# Antibody Fv substitutions against a bacterial DUF4911 domain-containing protein

Target, DUF4911 domain-containing protein: MEKTKRFIMSREGIGFFKAILESYEEVALLTVLDGKRGDIQVIFPVCFEETVDGIIADMARFGIAFQEVADV

Starting Fv, numbered sequentially along each chain: VH: QVQLQQSGAELVKPGASVKISCKASGYTLTDYDMNWVKQRPGKGLEWIGQILRVFDFINYNGKFKGKATLTADKSSSTAYMQFSSLTSEDSAVYFCARPTERSPYAMDYWGQGTTLTVSS VL: DIQMTQTTSSLSASLGDRVSISCRASQDINKRLNWYQQKPDGTVKLLIHYASRLASGVPSRFSGSGFGTDYSLTITNLEQEDIATYFCQQYGYEADTFGAGTKLEIK

Predicted structure:
């Protein structure tokens, strides 16, 4: 029912991702696992995967550096 | 009723500037992103850019960066697209388009289109 | 830029037919693909989003499928109102790109 995505991204990227996610009212929970490393986790219902994918596309188009990493 | 009402047709000379408006009604303009699309016969559709609903982030197709400028005015519920240094290649129909609530690139409401003719 | 190819520029079919319109991406777009209908009067309507999700108010005779680079829009039980041009759109990378369109005519 829920999916998790994990990323390494810049402070700029975290701020952008968080701001846009919050505009969608409770679509996902973003947790900073390690702020120094830019390690974050995003948890969201499967029905909102399209929304999360769209925000990832936004980040790429703004030239924000990020990499999706395996959740361990 | 959600509606996007665009400004009327424009006939302009090469080198001029033009500003096309898109007035939103039936919803709050800043609750959704706004996209702009160019359509020329035989060239299909081209995405120009978008103003995101949050913090006025503006994302441009690189082909239109420096050519198009996107703005929005919350108080008048109107989005704008301004072109500069117009050429015959800019002659087209231009649409504003709003995405769905949950899919930022799936544009489910479109304006009626604004025809721009750049006569040389 | 990701190129979107709709190899069929026009298609003619009869009322009640089933047709499929293809769209191929130059690289994997991971289902980040939408389908639009443009009527002859120029009005544009979203049909399918995220490769296979039916947009609100769109009849169930429209469906989308595909993954990776290959996607299709299927229309069953064709009706007169389906006379339109159909465009695919990808939105995963540097800029949105659209297919050139497939014009559907009904005999």

All structures and effects on binding here are computed predictions, not measurements.

## 1. VH p.Phe57Tyr, VH p.Tyr105His

The interface after these substitutions is predicted to be far more stable. In CDR-H2, VH Tyr57 still rests against target Phe16 and Phe62. In CDR-H3, VH His105 loses contact with target Ala57 but keeps the hydrogen bonds to Asp58 and Arg61. Its smaller ring may let neighbors settle closer: VH Pro104 now reaches target Tyr24, and VL Tyr91 reaches target Gly54. Both substitutions carry forward, their contributions unseparated.

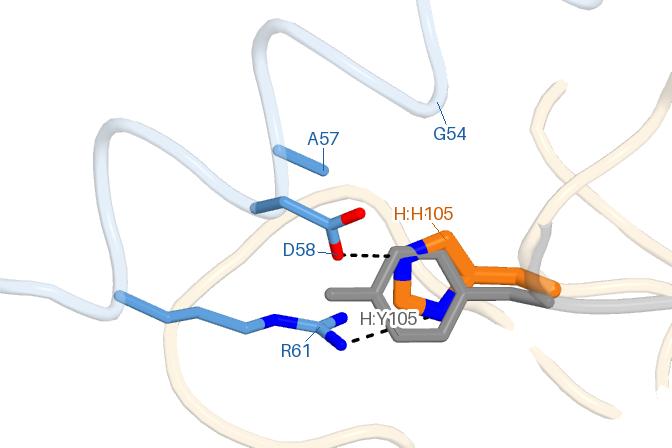
VH p.Tyr105His near target Gly54, Ala57, Asp58 and Arg61, with the old side chain gray, the new orange and the target blue. Only one of the repeated predictions is pictured each time, with dashes for its possible hydrogen bonds; the discussion ignores those that don't recur across predictions.

## 2. VH p.Ile58Val, VH p.Arg102Tyr, VH p.Pro104Val

Following these substitutions, the Fv is expected to bind more weakly than the best design so far. VH Tyr102 keeps arginine's contacts with target Phe48 and Thr51 but loses the hydrogen bond to Glu25's backbone. VH Val104 touches the same residues as proline, VH Val58 stays peripheral, and VL Tyr91 leaves target Gly54. No single cause stands out, and the mutant is dropped.

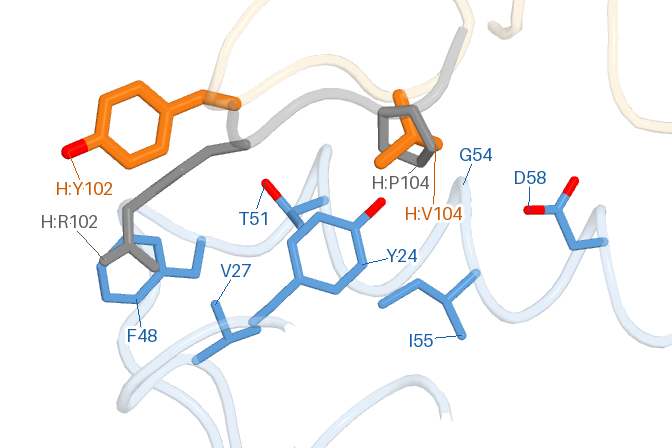
VH p.Pro104Val and p.Arg102Tyr near target Tyr24, Phe48, Thr51 and Gly54.

## 3. VH p.Asp33Pro, VL p.Tyr91Arg

With these substitutions, the complex is predicted to form far less readily, and no reliable binding geometry emerges. Removing VH Asp33 should relieve repulsion with target Asp58, but proline may distort CDR-H1. VL Arg91 puts a charge where a CDR-L3 ring lay against target Gly54. Either could be responsible; neither is kept.

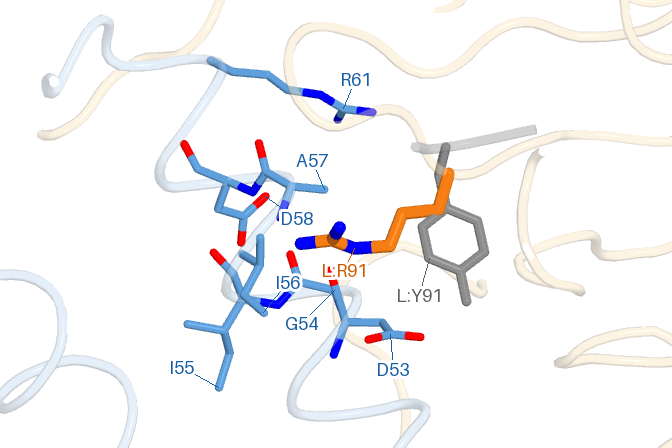
VL p.Tyr91Arg, overlaid on the earlier pose, near target Asp53, Gly54, Ala57 and Arg61.

## 4. VH p.Gln50His, VH p.Arg102Ala, VH p.His105Glu

The modelled effect of these substitutions is strongly detrimental, leaving the Fv's placement uncertain. VH Gln50 was only a marginal contact. VH Ala102 removes most of the side chain that covered target Phe48, and VH Glu105 brings negative charge toward target Asp58, plausibly turning a hydrogen bond into repulsion. The mutant is dropped.

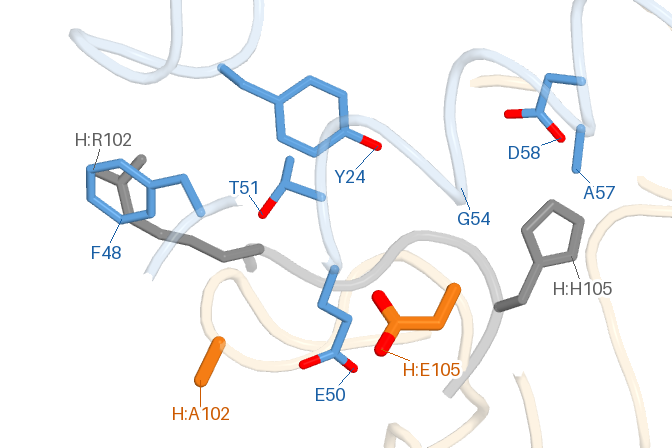
VH p.His105Glu and p.Arg102Ala, overlaid on the earlier pose, near target Phe48, Thr51, Gly54 and Asp58.

## 5. VH p.Leu52Gly, VL p.Gly92Ala, VL p.Asp96Trp

Predicted affinity following these substitutions turns out far lower, again without a dependable pose. VH Gly52 gives up leucine's hydrophobic contact with target Phe62, and VL Trp96 cannot make aspartate's salt bridge to target Arg61. These losses seem likelier causes than the methyl added at VL 92, which only grazed target Ala57. None is kept.

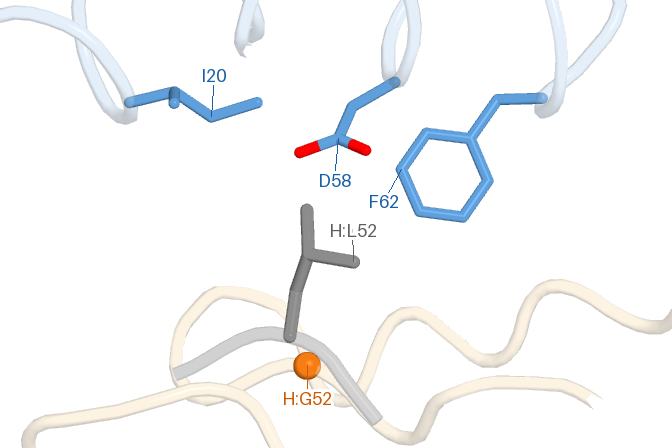
VH p.Leu52Gly, overlaid on the earlier pose, near target Ile20, Asp58 and Phe62.

## 6. VH p.Gln50Asp, VH p.Arg102Tyr, VH p.Ser103Ala

For this combination, predicted binding improves. VH Tyr102 now spreads across target Tyr24, Val27 and Phe48, a nonpolar loop patch suited to a ring. VH Asp50 gains a salt bridge to target Arg61, though it sits near the like-charged Asp58. VH Ala103 stays against target Glu50 without serine's hydrogen bond. Tyr102 also appeared in mutant 2, so its company seems to matter. All three carry forward.

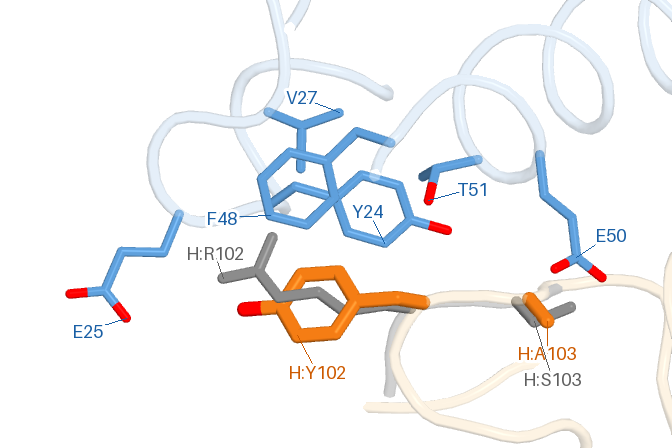
VH p.Arg102Tyr and p.Ser103Ala near target Tyr24, Val27, Phe48 and Glu50.

## 7. VH p.Arg53Ile, VL p.Arg32Lys

The interface after these substitutions is predicted to be far less stable, with no trustworthy arrangement. VH Arg53 hydrogen-bonded to target Ser23 and lay against Tyr24; isoleucine's side chain cannot supply that bond. In CDR-L1, VL Arg32 formed a salt bridge with target Asp53 and touched Ala57. Lysine keeps the charge but lacks the flat guanidinium group, which may matter. Both arginines stay.

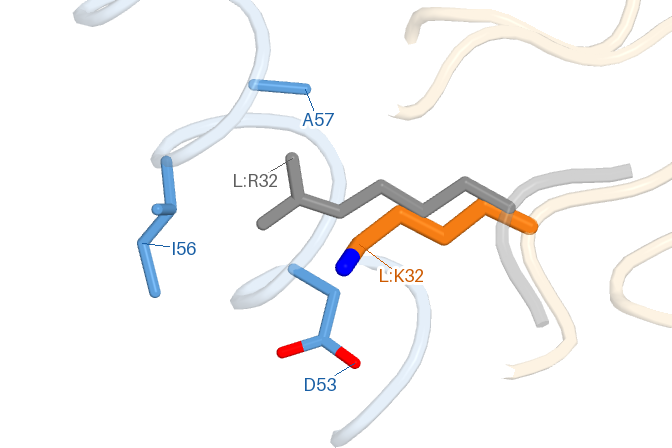
VL p.Arg32Lys near target Asp53, Ile56 and Ala57.

## 8. VH p.Asp50Gln, VH p.His105Asn

Following these substitutions, the Fv is expected to bind more weakly. VH Gln50 gives up the salt bridge to target Arg61. VH Asn105 still bonds to target Asp58 but loses histidine's contact with Ala57 and its hydrogen bonds to Arg61 and the Gly54 backbone. Losing both links to Arg61 may be the cost. The mutant is dropped.

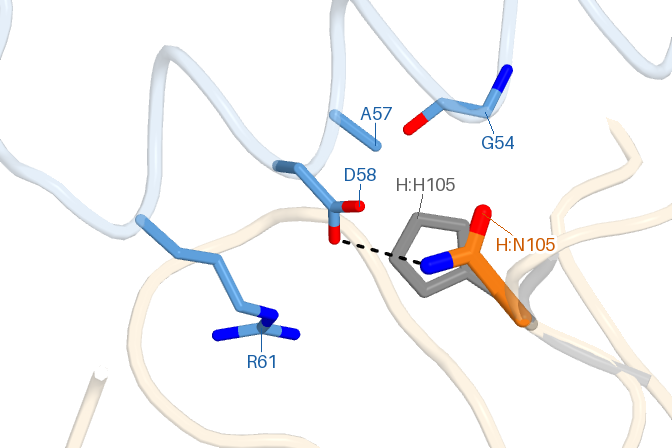
VH p.His105Asn near target Gly54, Ala57, Asp58 and Arg61.

## 9. VH p.Glu101Leu, VH p.Tyr102Leu, VH p.Pro104Tyr

With these CDR-H3 substitutions, the complex is predicted to form far less readily. VH Leu102 loses target Val27, and VH Arg53 leaves target Tyr24. Yet VH Leu101 gains a backbone hydrogen bond to that tyrosine, and VH Tyr104 makes extensive contact with target Thr51, Gly54, Ile55 and Asp58. The contacts do not readily explain so large a decline, though the bulky ring could strain the loop. None is kept.

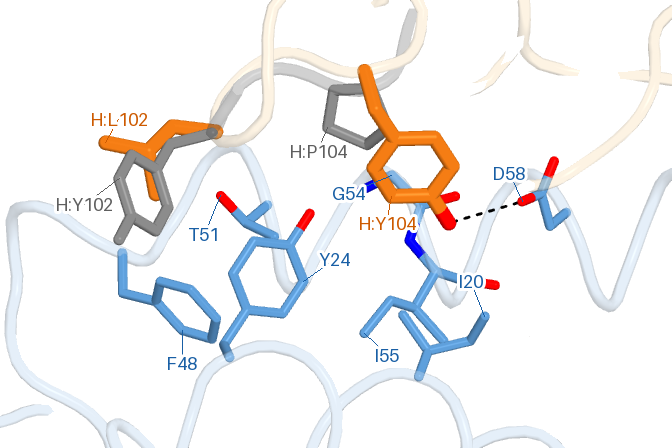
VH p.Pro104Tyr and p.Tyr102Leu near target Tyr24, Phe48, Gly54, Ile55 and Asp58.

## 10. VH p.Asp50Gln, VH p.Pro104Ile, VL p.Tyr91Trp

The modelled effect of these substitutions is favorable. Where VL Tyr91 made only glancing contact, tryptophan covers target Asp53, Gly54 and Ala57 and adds a backbone hydrogen bond with Arg61. The small glycine and alanine plausibly leave room on this helix for a broad ring. VH Ile104 extends to target Ile55. VH Gln50 trades the salt bridge with target Arg61 for a hydrogen bond and removes a charge near Asp58. All three carry forward, with the credit unassigned.

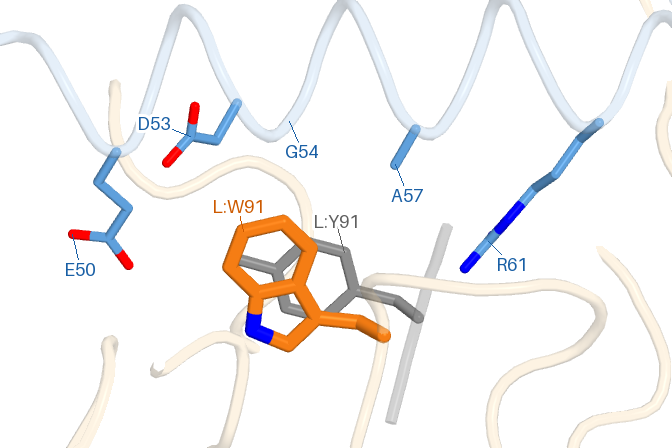
VL p.Tyr91Trp near target Asp53, Gly54, Ala57 and Arg61.

## 11. VH p.Ala103Ser, VL p.Tyr50Asn

Predicted affinity following these substitutions turns out lower. VH Ser103 restores a hydrogen bond to target Glu50, but the shorter VL Asn50 in CDR-L2 loses both packing and hydrogen bonding with target Asp53. VH Tyr102 also slips off target Tyr24 and Val27. These losses apparently outweigh the gain, and the mutant is dropped.

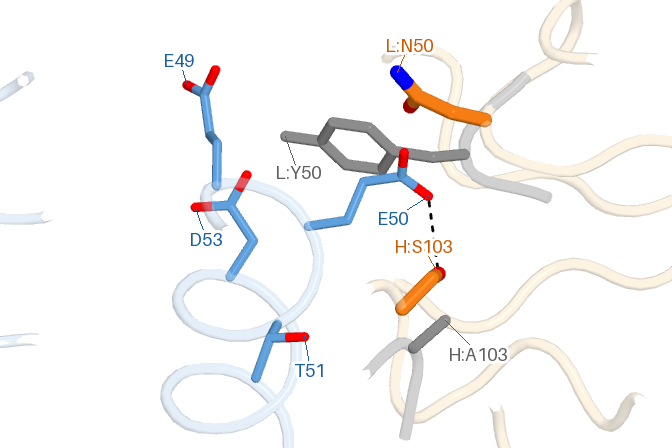
VL p.Tyr50Asn and VH p.Ala103Ser near target Glu50, Thr51 and Asp53.

## 12. VH p.Asn59Trp, VL p.Tyr50Lys

For this pair, predicted binding worsens. VH Trp59 keeps asparagine's contacts with target Arg61 and Phe62 and adds a hydrogen bond to the Arg61 backbone. VL Lys50 forms a salt bridge with target Asp53, but neither it nor VL Arg32 now packs against that residue. Together with mutant 11, this suggests that tyrosine's ring offers something polarity or charge alone cannot. Neither is kept.

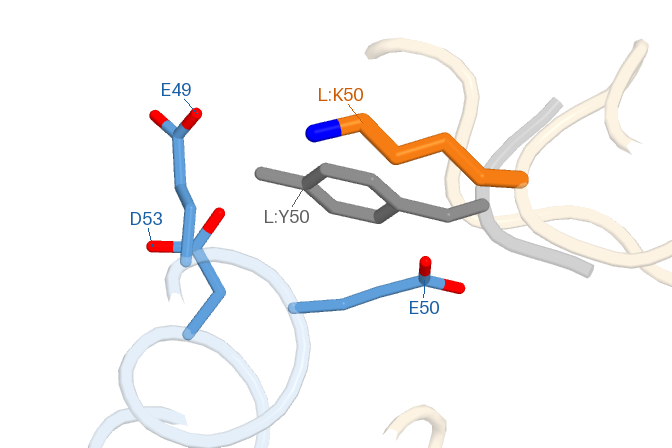
VL p.Tyr50Lys near target Glu49, Glu50 and Asp53.

## 13. VH p.Tyr57Thr, VH p.Ile58Val

The interface after these substitutions is predicted to be about as stable as before. VH Thr57 retains target Phe62, while both it and VH Leu52 lose target Phe16. VH Val58 makes no lasting contact. A ring at VH 57 therefore seems dispensable here. The best design so far is unchanged.

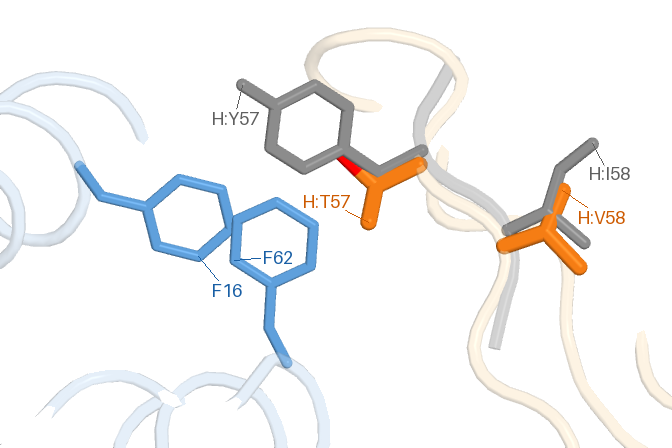
VH p.Tyr57Thr and p.Ile58Val near target Phe16 and Phe62.

## 14. VH p.Glu101Pro, VL p.Glu94Asp

Following these substitutions, the Fv is expected to bind about as strongly as before. VH 101 bonds to target Tyr24, and VL 94 to target Arg61, through their backbones. Both bonds survive, which probably explains the tolerance. Neither substitution is adopted.

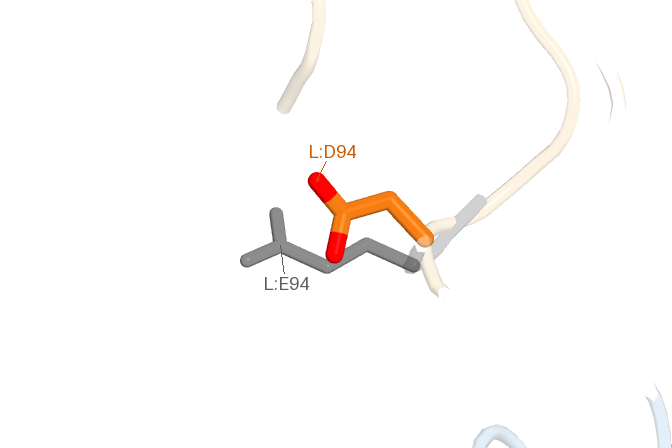
VL p.Glu94Asp, with no target residue close enough to be drawn.

## 15. VH p.Leu52Ile, VL p.Arg53Lys, VL p.Asp96Tyr

With these substitutions, the complex is predicted to form far less readily. VH Ile52 shifts from target Phe16 and Asp58 to Phe62. VL Lys53 keeps the salt bridge to target Glu50 but loses the bond to Cys47's backbone. VL Tyr96 abandons the salt bridge to target Arg61, which also loses VH Trp47 and Gln50. As in mutant 5, weakened support for Arg61 is a plausible cause, though VH Leu52 changes in both. The mutant is dropped.

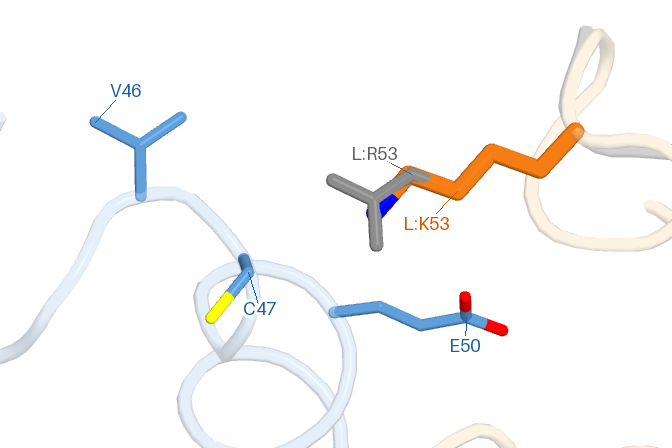
VL p.Arg53Lys near target Val46, Cys47 and Glu50.

## The final design

Mutant 10 is the best overall, predicted to bind far better than the start and with a confidently modelled interface. It carries VH p.Phe57Tyr, p.Arg102Tyr, p.Ser103Ala, p.Pro104Ile and p.Tyr105His, plus VL p.Tyr91Trp.

Final Fv: VH: QVQLQQSGAELVKPGASVKISCKASGYTLTDYDMNWVKQRPGKGLEWIGQILRVFDYINYNGKFKGKATLTADKSSSTAYMQFSSLTSEDSAVYFCARPTEYAIHAMDYWGQGTTLTVSS VL: DIQMTQTTSSLSASLGDRVSISCRASQDINKRLNWYQQKPDGTVKLLIHYASRLASGVPSRFSGSGFGTDYSLTITNLEQEDIATYFCQQWGYEADTFGAGTKLEIK

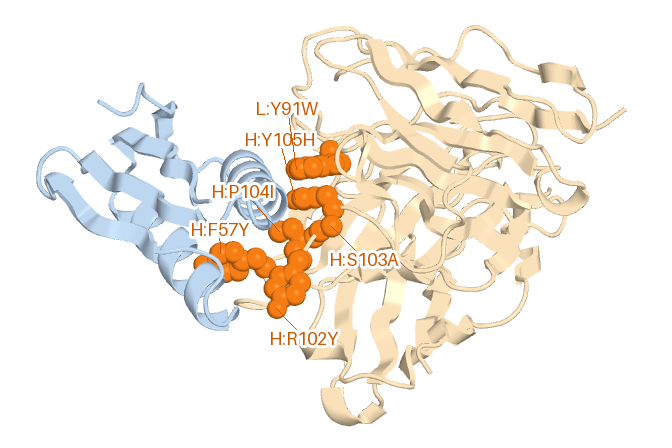
The final complex, with the target pale blue, the binder pale orange and side chains that differ from the start as orange spheres.

## What the predictions favor

Because substitutions came in groups, these preferences are inferences. The predictions favor close packing on the target helix around Gly54, from a broad ring at VL 91, isoleucine at VH 104 and histidine at VH 105, which also bonds to target Asp58. They favor tyrosine at VH 102 over the target's Tyr24, Val27 and Phe48 patch, and leucine at VH 52 near target Phe16.

Around this core, target Arg61 suits an acid at VL 96 and a polar partner at VH 50. Target Glu50 and Asp53 suit arginines at VL 53 and 32, with tyrosine at VL 50. Target Ser23 and Tyr24 suit arginine at VH 53. VH 57, 58 and 101 and VL 94 appear tolerant.

The predictions argue against an acid at VH 105, tyrosine at VH 104, aromatics at VL 96, and treating lysine as equivalent to arginine. Extra contacts alone do not ensure better predicted binding.